# Designing a small helical binder for CcmA

Our starting design is a 72-residue minibinder with three helices. It sits against CcmA, the cytochrome c biogenesis ATP-binding export protein of Gammaproteobacteria.

The target sequence is: MGKDNKKQTMLDQAQPRLQVEGLAGRRGERLLFKNMNFTVDMGEVLEVSGHNGSGKTTLLRLLCGLLLPEEGTLQWRGQPINKIRPLYHSELSYVGHTDAIKGELTAHENLMIAGALNGGGIDPEQALERVGLTTIRELPGRFLSAGQRRRLALARLLVNRAWLWLLDEPFTALDKVAIRTIATLLEEHAAAGGIAIFTSHHAINIAHARTLEISA

The starting binder is: NLSKGLSPLLFYFIELSDPEDEDISEEILKEGVEAVEKLKENLDEFSEEERDVLNRYIADIEETEVYKKVKQ

Folding the sequences together gives this model.
Amino acid sequence: MGKDNKKQTMLDQAQPRLQVEGLAGRRGERLLFKNMNFTVDMGEVLEVSGHNGSGKTTLLRLLCGLLLPEEGTLQWRGQPINKIRPLYHSELSYVGHTDAIKGELTAHENLMIAGALNGGGIDPEQALERVGLTTIRELPGRFLSAGQRRRLALARLLVNRAWLWLLDEPFTALDKVAIRTIATLLEEHAAAGGIAIFTSHHAINIAHARTLEISA
Amino acid sequence: NLSKGLSPLLFYFIELSDPEDEDISEEILKEGVEAVEKLKENLDEFSEEERDVLNRYIADIEETEVYKKVKQ
């Protein structure tokens, strides 16, 4: 049994929890925020608010491990994420500013890729149903509207079994019905013990969500 | 198994990254390329249908400027 297997076993016993201490965020030489501190535990939804340019996307990139912090620390299950990156990445799902939908693949095939790589959630067909895309299962991604592609990207959350959801502006370009659908998914995830962090411009009525404001 | 140890985030990261986005850590980009290379070595762990779709996806990733730059 290798060193990684033993570390995985210990980490599986610790509760899912994201801890952020003293975090600073930069874009180039521009400081966007500093000394940021917060913790998100099982069952919590955190809304990150701030004006455009305040560092919301930079924060999410730091939290999902696309950027390495120059200042501050990030811990998952009580361990620094830089020491456990494969495990951490296997336990999160990220939906960024772009939908990451491959235009040449059908809606179903786009979800099949996510399931093949990490899986553990519901079947792609069930995920399509949950986001209202059953009728376009075989349609290539390039034929979907912006709103349909956004819903498809969010359906990836359901195909993967991940404790932590990191969502960049998940409600943008959605109509009222789609907004309610996605909000319900977030509430259900939290009710099942999951963790969700999302950014938005406008307040979204999510049951029991907290707000973290990024101020310059 | 090995294929399930590959992070979907790193896979999506390579696909989503802008070659001119200098905020992305080189260390993370290298890990993403390594994950794709491991996926290629372990395609036999997937069904025939999954392999077909994965091969098409991998081919597109390999053509990105980000992937090529890191492989150099």

The binder's first helix lies along target L66, H89, Y94 and L117. A loop and the second helix reach target R61, L68 and R85, while the third helix covers the target surface from K102 to A116.

Every structure here, and every verdict on binding, comes from computation rather than measurement. Each trial makes one replacement in the parent sequence, meaning the best design so far.

## Trial 1

We begin with E to Q at position 27. This glutamate, in the second helix, touches target L68 and forms a salt bridge with target R85.

Predicted binding is about the same, so the parent sequence stays. Glutamine keeps the L68 contact and gives up the bridge, which suggests that this charge pair is dispensable.

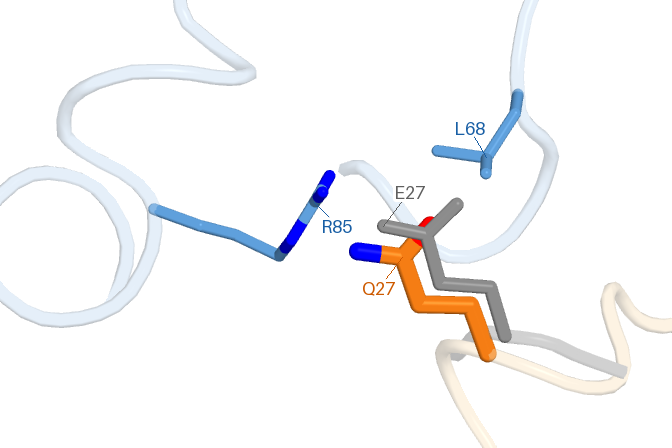
E to Q at position 27 beside target L68 and R85, with the old side chain gray, the new one orange and target residues blue. Each close-up shows one of several predicted models, with close polar atoms joined by dashes; the text goes by what most predictions agree on, which may be fewer bonds.

## Trial 2

Next is F to M at position 13, where a ring in the first helix rests against target L66.

The variant ranks about level and is not kept. Methionine finds no lasting target contact, so the ring may contribute little, or new contacts between binder S3 and target A116 and L117 may compensate.

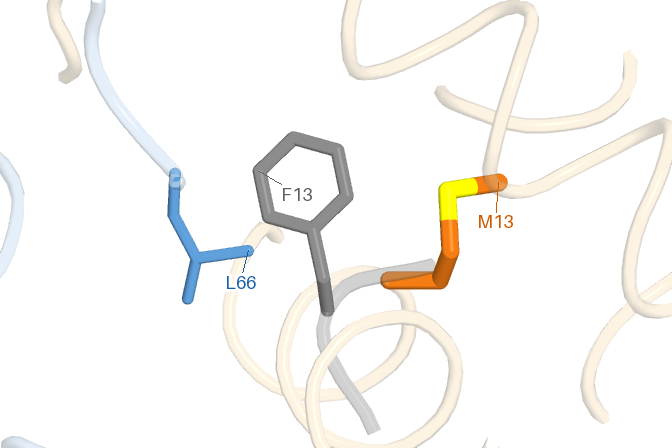
F to M at position 13, with target L66.

## Trial 3

In the third helix, we try E to D at position 50. The glutamate touches target A116.

Predicted binding hardly changes, and we keep the parent sequence. The shorter acid meets target M112 instead, so exact reach seems unimportant here.

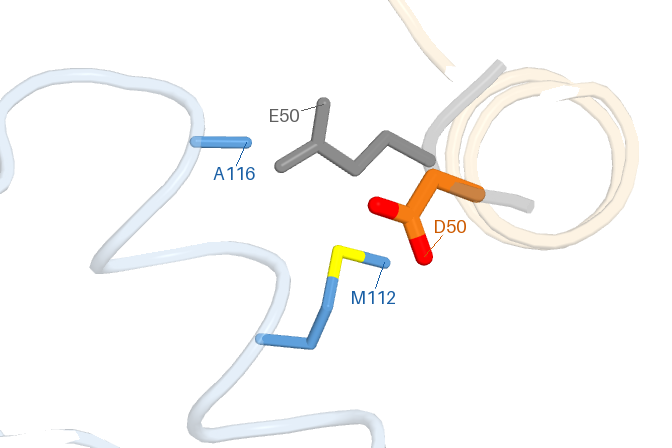
E to D at position 50, with target M112 and A116.

## Trial 4

Further along that helix comes Y to F at position 57. The tyrosine lies against target K102 and I113.

This replacement is predicted to stabilize the complex, and the variant becomes the parent sequence. Phenylalanine keeps I113 and leaves K102; a ring without a hydroxyl plausibly suits this nonpolar spot better. The first helix also resettles, bringing binder P8 against target H89 and L92, and binder L10 against target L117.

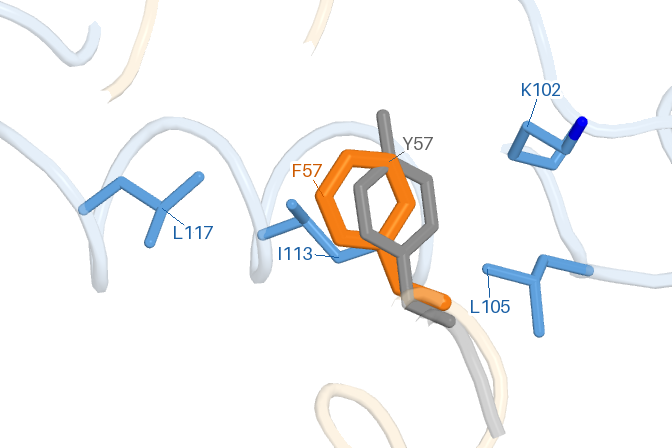
Y to F at position 57, with target K102, L105, I113 and L117.

## Trial 5

Now consider S to R at position 7. In the parent sequence, this first-helix serine only grazes target L117 and N118.

The variant ranks lower and is dropped. Arginine reaches target S90 and N118, and hydrogen-bonds to target S93 and the L92 backbone. But the binder shifts, and its P8 and L9 both lose target H89. Accommodating the long side chain probably costs more than the new bonds return.

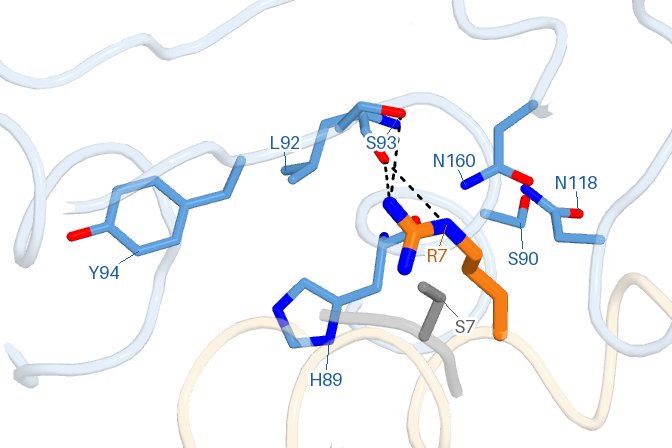
S to R at position 7, with target H89, S90, L92, S93 and N118.

## Trial 6

We turn to L to M at position 39, a second-helix leucine in contact with target L117.

Predicted binding is far weaker, so leucine stays. Methionine still touches L117, and the contacts do not explain the drop. Perhaps branched leucine fits the space between binder and target better than a flexible chain does.

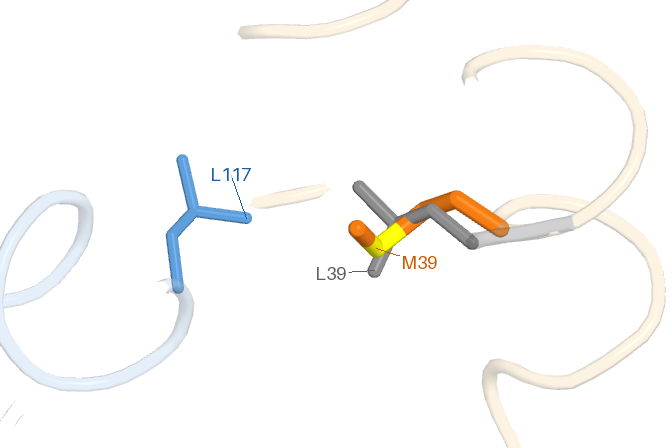
L to M at position 39, with target L117.

## Trial 7

The same leucine, beside target L117, now undergoes L to H at position 39.

This is predicted to destabilize the complex severely, and we discard it. Histidine scarcely reaches L117, the binder moves, and binder E15 loses target H97 and T98. Together with the methionine result, this suggests that the site needs both leucine's shape and its nonpolar character.

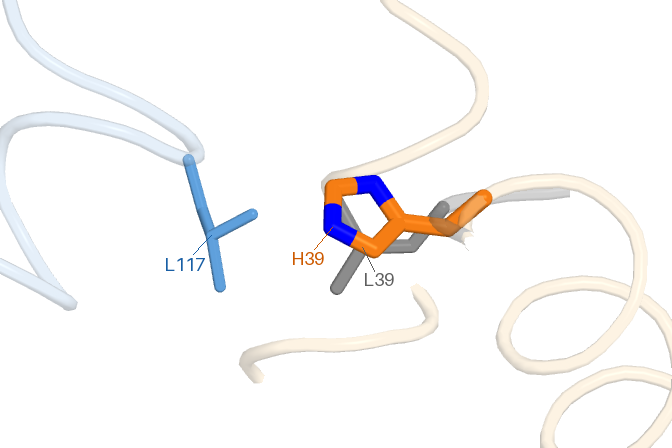
L to H at position 39, with target L117.

## Trial 8

Back in the first helix, we make P to F at position 8. The proline nestles against target H89 and L92.

The replacement is predicted to impair binding and is set aside. The ring adds target C64, L66 and Y94, but binder L9 loses target H89, and binder D23 loses target R27 and G28. Extra bulk may disturb the neighbors, and proline may also help define the start of this helix.

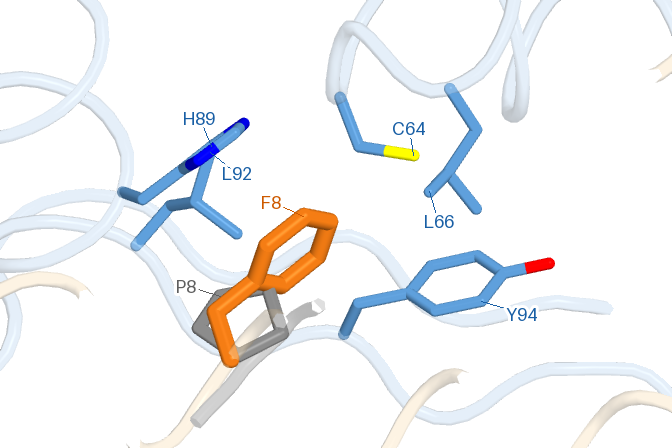
P to F at position 8, with target C64, L66, H89, L92 and Y94.

## Trial 9

Our next replacement is S to L at position 25, a loop serine touching target L68.

The design ranks lower, leaving the parent sequence in place. Leucine meets the same L68 without finding another partner, while nearby binder D23 loses its packing against target R27. A small polar residue may suit the loop's shape better.

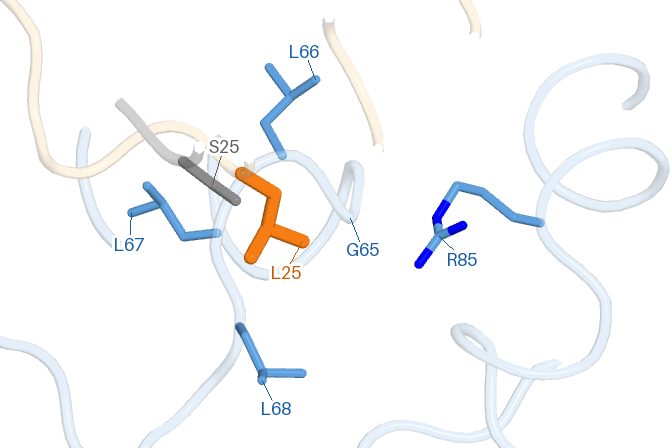
S to L at position 25, with target G65, L66, L67, L68 and R85.

## Trial 10

Here we test L to F at position 9, where the first helix meets target H89.

Predicted binding is weaker, and leucine is retained. Phenylalanine spreads across target C64, L66, H89, L92 and Y94, but the binder shifts and its P8 leaves target H89 and L92. The ring seems to claim this patch at its neighbor's expense.

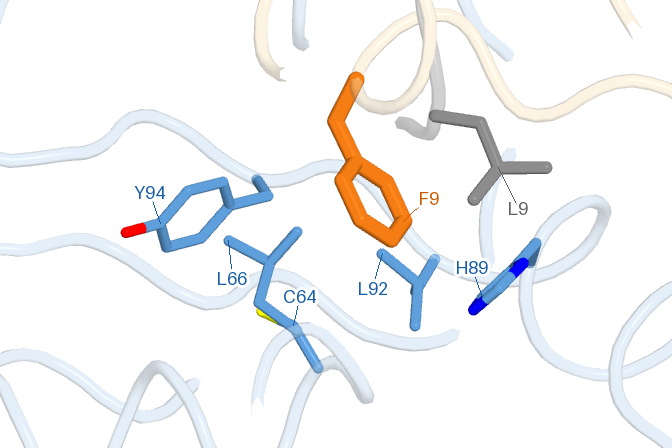
L to F at position 9, with the old binder laid onto the new pose beside target C64, L66, H89, L92 and Y94.

## Trial 11

In the second helix, take I to Y at position 28. Isoleucine sits among target L66, L68 and R85.

The model predicts a less stable complex, so we pass over this variant. Tyrosine keeps L66 and reaches target H89, but abandons L68 and R85. A compact branched side chain probably fills this spot better than a long ring.

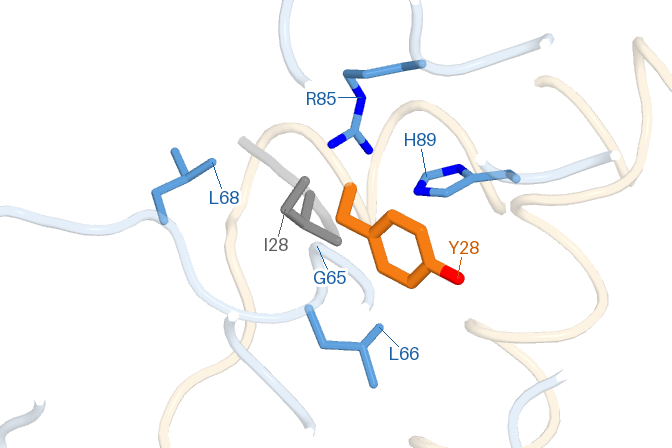
I to Y at position 28, with target L66, L68, R85 and H89.

## Trial 12

We return to the third helix for E to V at position 50. In the current parent sequence, the glutamate touches target M112.

The ranking is essentially unchanged, and glutamate stays. Valine only brushes target M112 and A116. With aspartate also tolerated, neither length nor charge appears to matter much here.

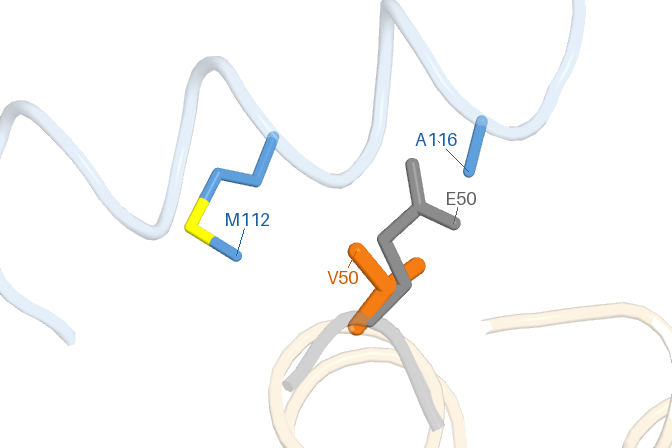
E to V at position 50, with target M112 and A116.

## Trial 13

Now comes F to H at position 11. This first-helix ring currently lies against target A114 and R156.

Histidine is predicted to impair binding and is not adopted. It contacts target S93 and Y94 instead, while binder E15 loses hydrogen bonds to target Y94 and H97. The smaller, more polar ring apparently cannot hold phenylalanine's place.

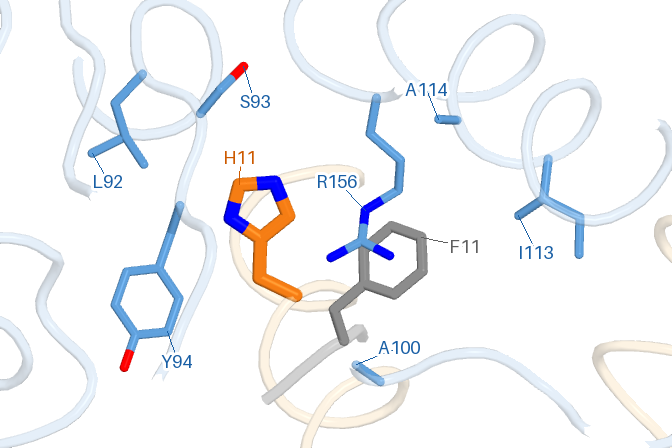
F to H at position 11, with target S93, Y94, A114 and R156.

## Trial 14

Consider F to M at position 57, where the phenylalanine from trial 4 rests on target I113.

This variant ranks lower, so the ring remains. Methionine still reaches I113, but distant binder E15 loses target Y94, H97 and T98. Being nonpolar seems insufficient here; a rigid ring may seat the binder better.

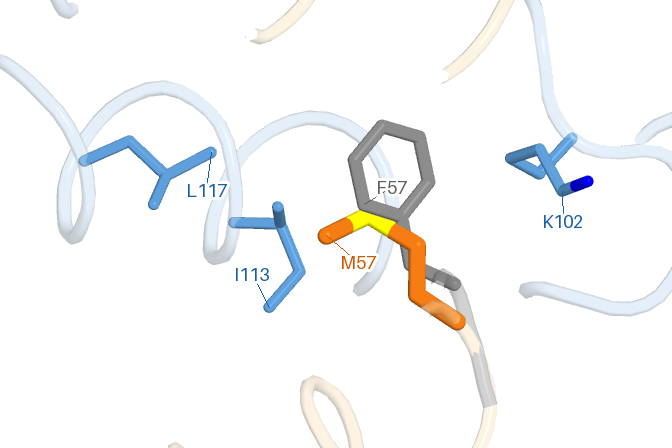
F to M at position 57, with target K102, I113 and L117.

## Trial 15

We next make F to Y at position 11, again changing the ring beside target A114 and R156.

Predicted binding is stronger, and this becomes the parent sequence. Tyrosine keeps R156, adds target A100 and hydrogen-bonds to the target's A114 backbone. Unlike histidine, it preserves the six-membered ring while offering a polar tip, which likely explains the gain. The loop also adjusts, with binder E22 taking over from D21 in a salt bridge to target R61.

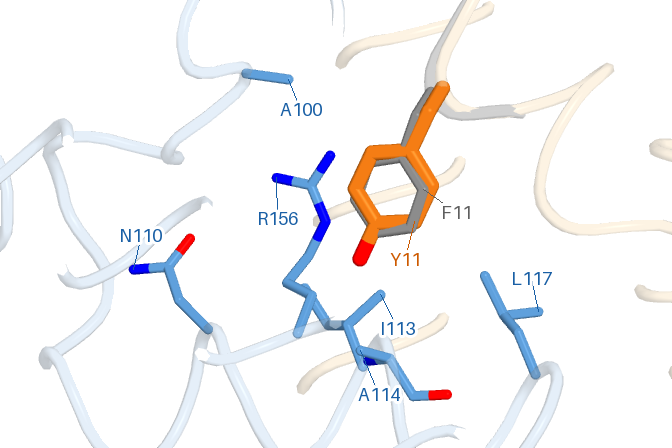
F to Y at position 11, with target A100, A114 and R156.

## Trial 16

We try P to L at position 8, replacing the proline against target H89 and L92.

The replacement is predicted to destabilize the complex and is left out. Leucine adds target L66 and Y94, but binder S3 loses its backbone partners, target A116 and L117. As with phenylalanine, a larger residue here seems to unsettle contacts elsewhere.

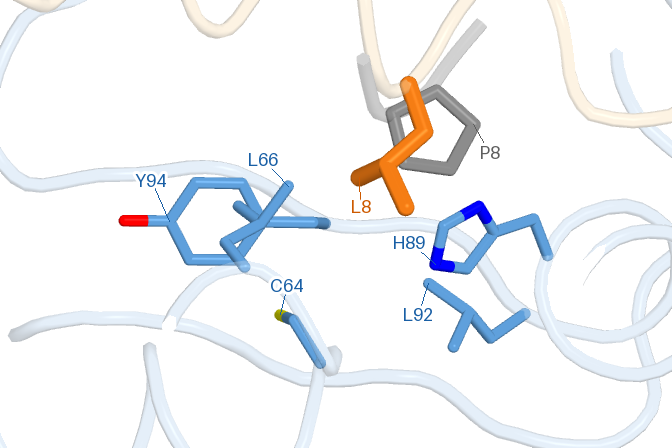
P to L at position 8, with target L66, H89, L92 and Y94.

## What this target asks of a binder

The best design comes from trial 15 and carries Y to F at position 57 and F to Y at position 11. It ranks far higher than the start, with a confidently predicted interface.

Its sequence is: NLSKGLSPLLYYFIELSDPEDEDISEEILKEGVEAVEKLKENLDEFSEEERDVLNRFIADIEETEVYKKVKQ

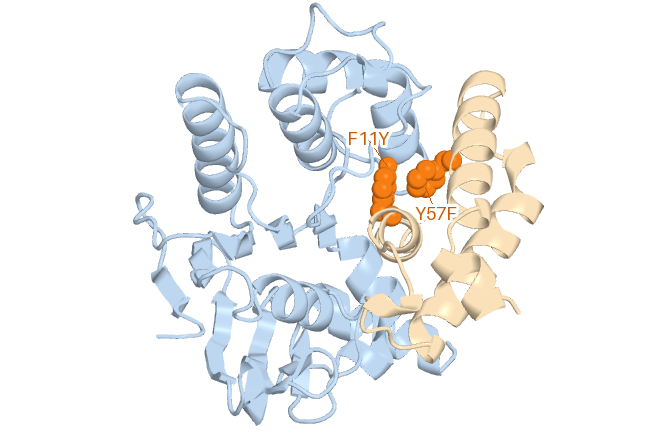
The whole final complex, with the target pale blue, the binder pale orange and the side chains that differ from the start as orange spheres.

The predictions favor a nonpolar center around target I113 and L117. There the binder does best with leucine at position 39, the most sensitive site tested, and phenylalanine at 57. At position 11, they favor tyrosine, whose hydroxyl can reach the target's A114 backbone. Those two rings teach complementary lessons: a hydroxyl appears worthwhile where it has a good partner.

Around target L66, L68 and H89, the predictions favor modest side chains: binder P8, L9, S25 and I28, with a small S7 nearby. Binder positions 13, 27 and 50 tolerate the replacements tried. Salt bridges to target R61, R85 and K102 remain in the final model, though their individual worth is unsettled.

The predictions argue against methionine or histidine at 39, methionine at 57, histidine at 11, and added bulk at 7, 8, 9, 25 or 28. A larger side chain can touch more of CcmA and still weaken predicted binding.